Tuning a nanobody against a Pseudoalteromonas DUF6795 protein

The target is a DUF6795 domain-containing protein from Pseudoalteromonas. The site lies mostly on its beta strands and mixes aromatic and charged side chains.

Target sequence: MFGMFKKQQVDLCSKVQGQLFISGHPAKGIRVHRILTYSGEQEFSDSTVTDSEGCFSLPKYSILSRKPNKPFFESFTHQYIYAEFEGNKSLIWFAKHRGKDELDSFAKKLGNIIGDLTDPEVQFEFNSGVSKVKYFANSRCRWDADFDIVEVFED

Starting nanobody: QGQLVESGGGLVQPGGSLRLSCADAGDTLSSYDYAWYRQAPGKERELVARIFIGLPPSYADFVKGRFTISRDNAKSTLYLQMNSLKPEDTAMYYCARTSPDSNRFDYWGQGTRVTVSA

Backbone model:
């Protein structure tokens, strides 16, 4: 049973790549924060700043943990990404990632974050790629495909 | 599976205050997010306030500055403090929560009625 006590890699968030706009213009110099909360217990964070074209990236975030070995433990990560804009935290991405392994459907969305900070927040659903199960996320950003809005939140 | 039970509604005069409570009485996971929604007769249900883990509370424009959402994790209770109440705040108020693996509000209480009239 040596494998029960080994630390396992837990993928908290895929690589993030994106481009932000303000009223149609590249959002230069905007600080983008990522806060990752693993199973309601441990918090991890990083940040970056958008370049002259409004582009930014954050690396894949993984940890080593023994928590997945615990009986009845459920691995999930609250993924919260926001931009500092006009004295507020503008939502770029909020979703709950279930499990310890990177999900292709999440990686595809996070690798293509494009949005205008003046657009309203929406909740949307997207396909898991396995079975008919759907995932949900909240964002001010928009995607060209696999992006079905289920609620719009007025500012 | 928990059960959400709202309380604290009632009849109040314009300008008055009420505090709504939502007890999450079931055996629940520690990672829930919560919201208050309301629905007036003949109108669509609308978000009033929400509190996601790791985010600051957020409020609809029509209640900003008058209402405050809070939670007491030790008591598994969500609150909505409503001040400066107006007749247009008359509605059935619902507590809602997510599951640990979704940010969609899928679990709803039966609601508590708030009536604001002279």

All structures and outcomes here are computed, with no experiment behind them. Numbering runs sequentially along each chain, not by an antibody scheme. Every change is made in the binder, to the parent sequence, meaning the best design so far.

In the binder's CDR3 loop, T98 and the backbone of S102 hydrogen-bond to target K96. Is the interaction likely to be reinforced by T98S+S102T?

Prediction: Yes, likely reinforced, and both changes carry forward. Both bonds persist, so the contacts don't explain the gain.

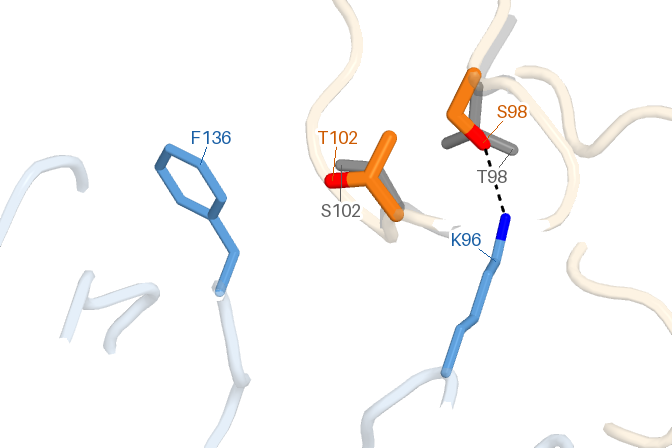
T98S+S102T near target K96 and F136, with old side chains gray, new ones orange and target residues blue. In every panel, a dashed line is a polar contact in that particular model; only those that persist from model to model count as bonds in the text.

In CDR2, F52 rests against target F94 and P56 against target Y80, while CDR3's N103 meets target F94, Q123, F136 and N138. True or false: F52L+P56F+N103S strengthens binding.

Prediction: True, binding improves greatly, and this becomes the parent sequence. L52 touches target Y80 and F94, F56 reaches target Y82 and K89, and S103 keeps the same partners. The binder's I53 backbone gains a hydrogen bond to Y80. Better packing around these aromatics may explain the gain.

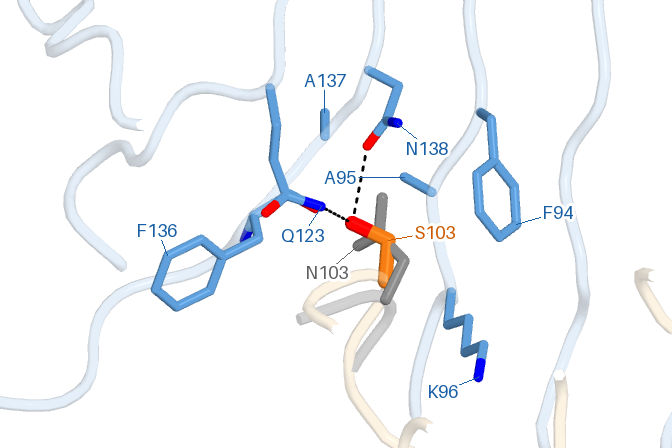
N103S among target F94, Q123, F136 and N138.

Consider S98T+S99E, which replaces two serines bonded to target K96. Does it raise, lower, or preserve binding?

Prediction: Lowers it sharply, leaving no reliable model of the complex. Threonine occupies position 98 in the starting design, so the larger, charged glutamate is the likelier culprit.

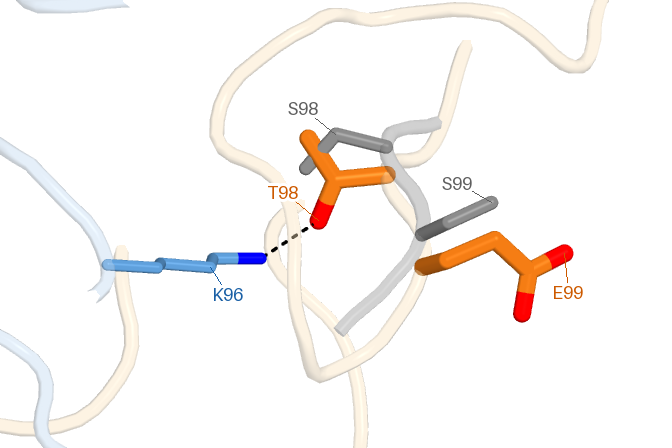
S98T+S99E beside target K96.

Binder R50 forms a salt bridge with target E121, S98 and S99 hold target K96, and S103 bonds to target Q123 and N138. Is R50H+S98G+S99Y+S103R positive, negative, or null for affinity?

Prediction: Strongly negative, most likely. The binder's placement becomes uncertain. A lost salt bridge and crowding in CDR3 could both contribute.

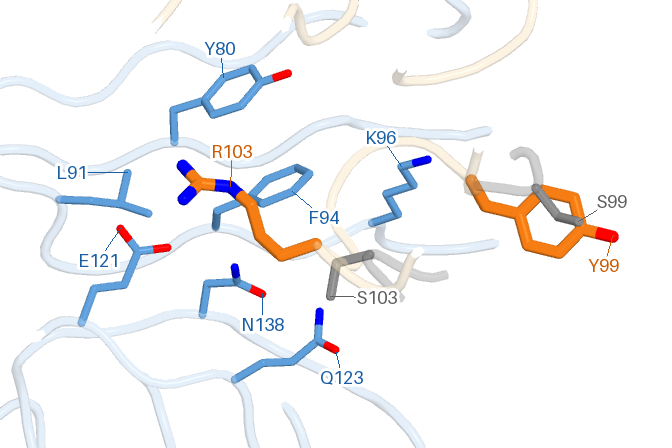
S99Y+S103R laid onto the parent's pose, near target F94, K96 and Q123.

Binder L55 leans on target Y80 and R104 on target F136, while S98 and S103 bond to target K96 and N138, respectively. Does L55R+S98G+S103T+R104L reduce the binder's hold?

Prediction: Yes, the hold is much reduced. With no dependable structure, the cause stays open, though glycine may loosen CDR3.

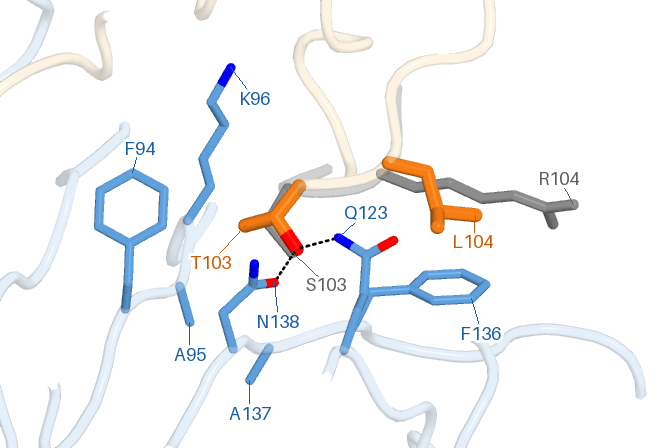
S103T+R104L near target F94, Q123 and F136.

Binder F56 lies against target Y82 and K89, and T102's backbone bonds to target K96. Should the F56L+T102S variant bind worse than the parent sequence?

Prediction: Yes, far worse. S102 keeps its bond, but L56 only grazes K89, and binder L52 and I53 lose their contacts with target Y80. The aromatic ring may help seat CDR2.

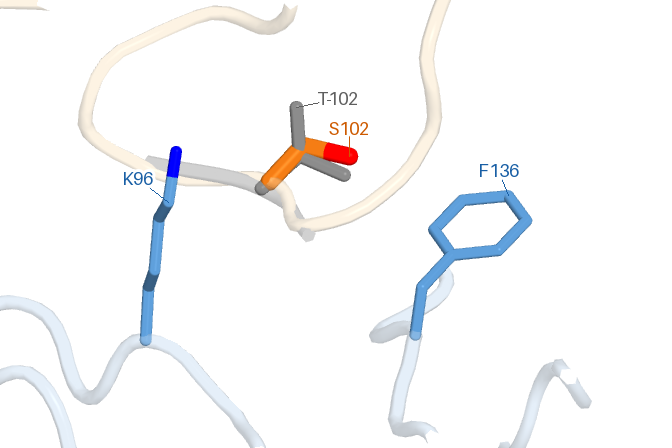
T102S beside target K96 and F136.

Binder D33 pairs with target K96 and hydrogen-bonds to target H78, and T102 also holds K96. Is the interaction likely to be reinforced by D33Y+T102Y?

Prediction: No, likely badly undermined, with no clear docking position. Removing the lysine's charge partner while adding bulky rings is a plausible cause.

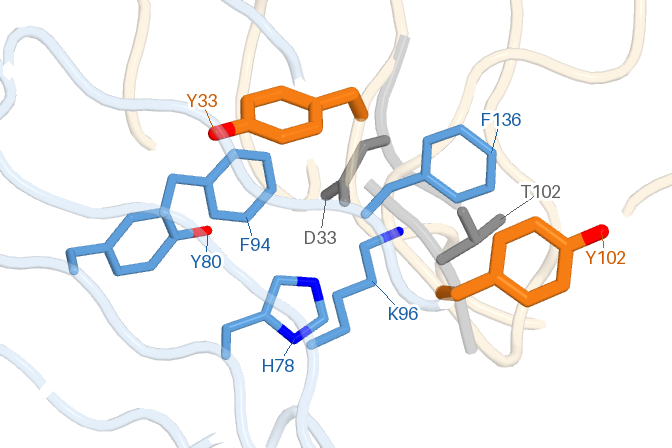
D33Y+T102Y laid onto the parent's pose, near target H78, F94 and K96.

Binder T28 has no lasting target contact, T102 bonds to target K96, and S103 sits against target F94. True or false: T28S+T102S+S103N strengthens binding.

Prediction: False; binding is essentially unchanged, and the parent sequence stays. S102 keeps the backbone bond, and N103 regains its original contacts. Tolerance of these reversions suggests that CDR2 drives both the earlier large gain and the loss with F56L+T102S.

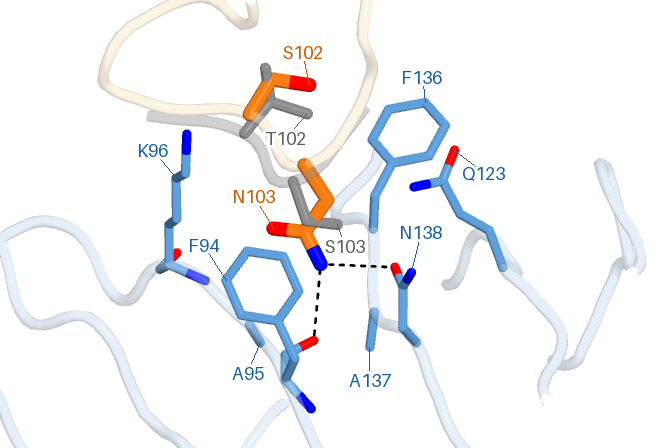
T102S+S103N among target F94, K96, Q123 and N138.

Consider T102D+S103Y, at the same positions facing target K96 and F94. Does it raise, lower, or preserve binding?

Prediction: Lowers it greatly, and no trustworthy complex emerges. Tyrosine may be too large for a space that accepts serine or asparagine, though the new charge could also matter.

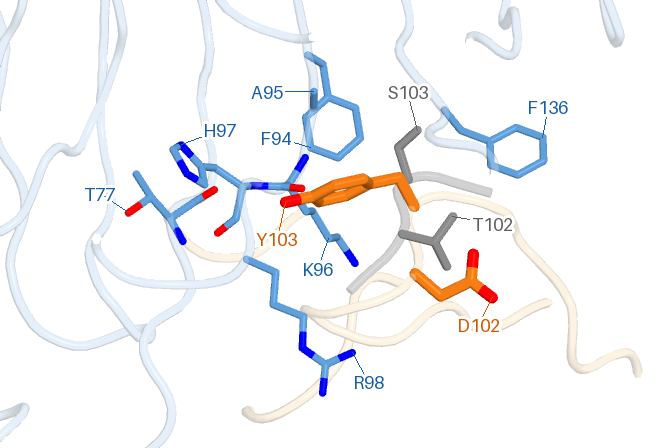
T102D+S103Y laid onto the parent's pose, near target F94, K96 and F136.

Binder D33 and R50 form salt bridges with target K96 and E121, while L55 and F56 cover target Y80, Y82 and K89. Is D33S+R50V+L55I+F56G positive, negative, or null for affinity?

Prediction: Very negative, most likely. The binder finds no convincing position, perhaps because both charge pairs and an aromatic ring vanish together.

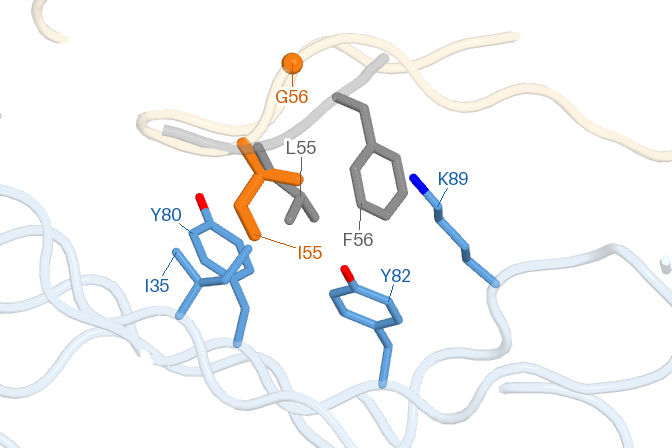
L55I+F56G laid onto the parent's pose, near target I35, Y80, Y82 and K89.

Binder L55, S99 and R104 touch target Y80, K96 and F136, respectively. Does L55I+S99N+R104K reduce the binder's hold?

Prediction: Yes, severely, and the new contacts cannot be read reliably. Each change keeps its chemical class, so shape may matter at one or more of these positions.

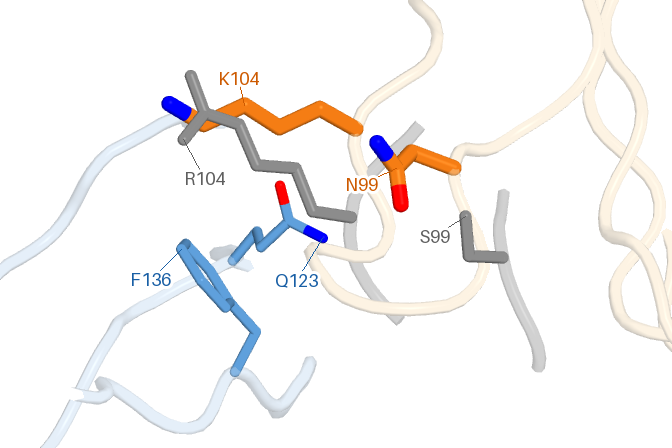
S99N+R104K near target Q123 and F136.

Binder G54 skims target I35, T37, E43 and Y80, while T102, S103 and R104 contact target K96, F94 and F136. Should the G54L+T102L+S103D+R104H variant bind worse than the parent sequence?

Prediction: Yes, much worse, with no settled arrangement. Bulk at 54 or a partly buried charge at 103 might be responsible.

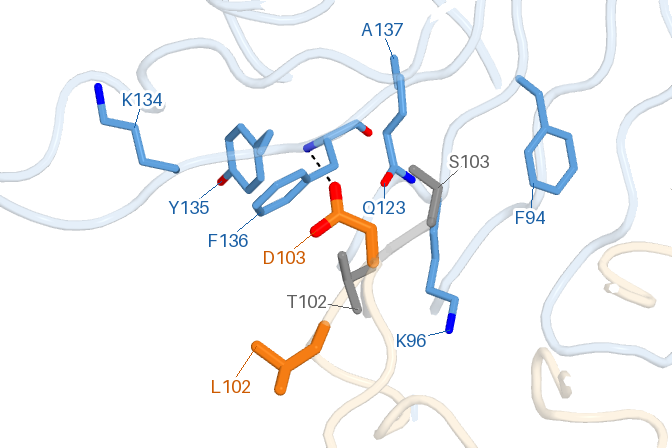
T102L+S103D near target F94, K96, Q123 and F136.

Binder T28 and P57 make no consistent target contact, whereas T102 and S103 bond to target K96 and Q123. Is the interaction likely to be reinforced by T28S+P57T+T102S+S103N?

Prediction: No, likely undermined. Contacts shift, and binder Y37 loses its hydrogen bond to target E151. Only P57T separates this from the neutral variant above. T57 has no stable contact either, so proline probably helps by shaping CDR2.

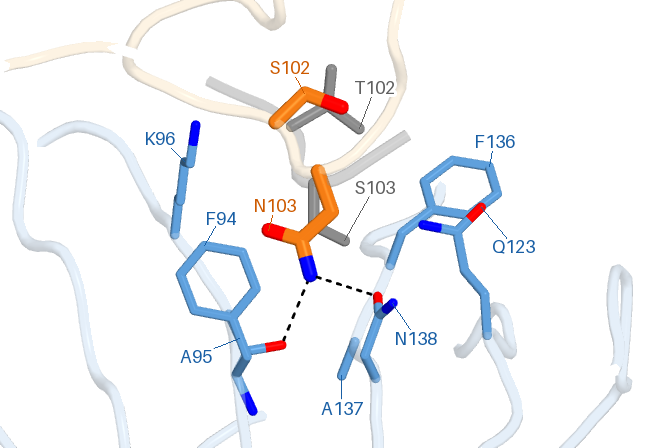
T102S+S103N beside target F94, K96, F136 and N138.

Binder S99 and T102 both bond to target K96 through the backbone. True or false: S99G+T102S strengthens binding.

Prediction: False; binding gets far weaker, and the docking is uncertain. T102S is tolerated elsewhere, so suspicion falls on glycine, which may let the loop lose a shape that serine supports.

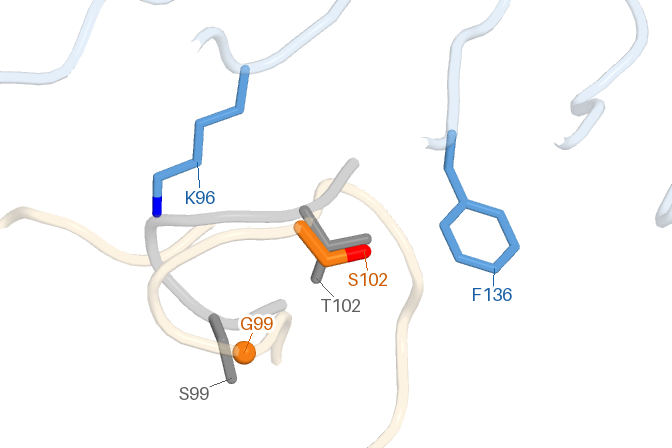
S99G+T102S near target K96 and F136.

Binder D33 holds target H78 and K96, I53 contacts target H78 and Y80, G54 brushes Y80, and S103 meets target F94. Does D33L+I53L+G54H+S103H raise, lower, or preserve binding?

Prediction: Lowers it steeply, without a credible bound structure. The missing acid or the bulky histidines could explain it.

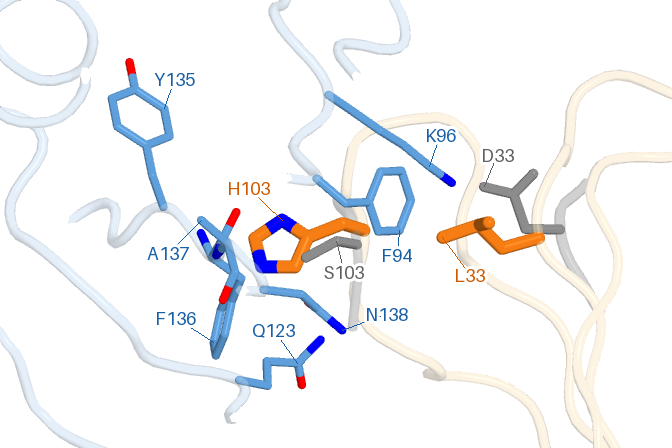
D33L+S103H laid onto the parent's pose, near target F94, K96 and N138.

Binder L29 and S30 lack steady contacts, I53 touches target H78 and Y80, and L55 also rests on Y80. Is L29E+S30D+I53L+L55K positive, negative, or null for affinity?

Prediction: Positive, most likely, and the changes are kept. K55 forms a salt bridge with target E43, L53 nestles against target H78 and F94, and binder S31 gains a backbone bond to target K96. These may outweigh a few lost contacts, though no change is tested alone.

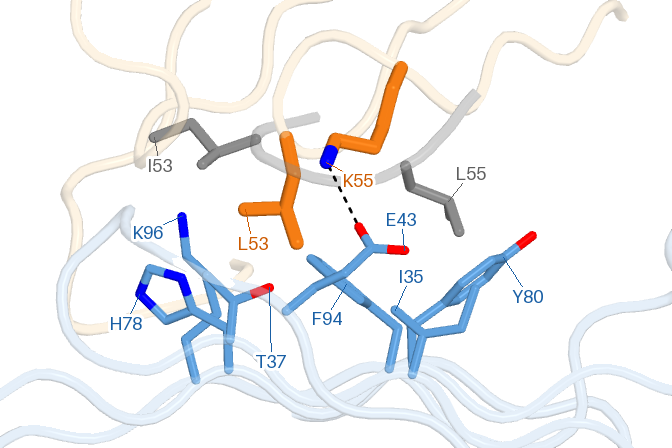
I53L+L55K among target E43, H78, Y80 and F94.

That variant is the best overall, predicted to bind far better than the start. It carries L29E+S30D+F52L+I53L+L55K+P56F+T98S+S102T+N103S.

Final sequence: QGQLVESGGGLVQPGGSLRLSCADAGDTEDSYDYAWYRQAPGKERELVARILLGKFPSYADFVKGRFTISRDNAKSTLYLQMNSLKPEDTAMYYCARSSPDTSRFDYWGQGTRVTVSA

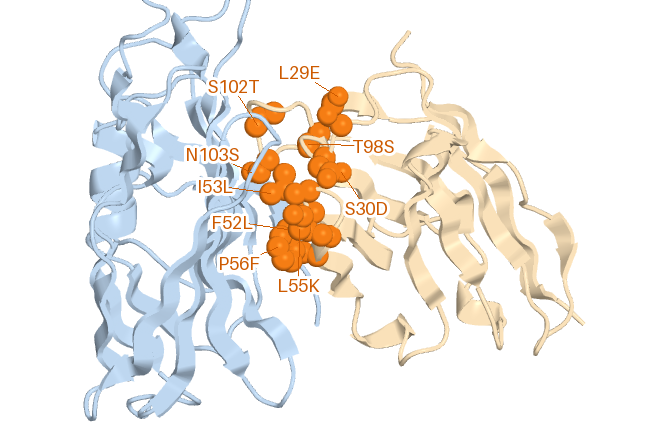
The final complex, with the target pale blue, the binder pale orange and side chains that differ from the start as orange spheres.

The predictions favor a binder that surrounds target K96 with an acid at 33 and small hydroxyl residues at 98, 99 and 102. For the target's aromatic patch of H78, Y80 and F94, they favor leucines at 52 and 53 and phenylalanine at 56, backed by proline at 57. Binder R50, K55 and D101 complement target E121, E43 and R98, while binder Y37, L47 and R104 meet target E151, F153 and F136.

Position 103 appears to suit serine or asparagine, which bond to target Q123 and N138. Although the evidence comes from combined changes, the predictions argue against replacing S99 or P57, shrinking F56, removing the charges at 33 and 50, or putting bulky residues at 102 and 103.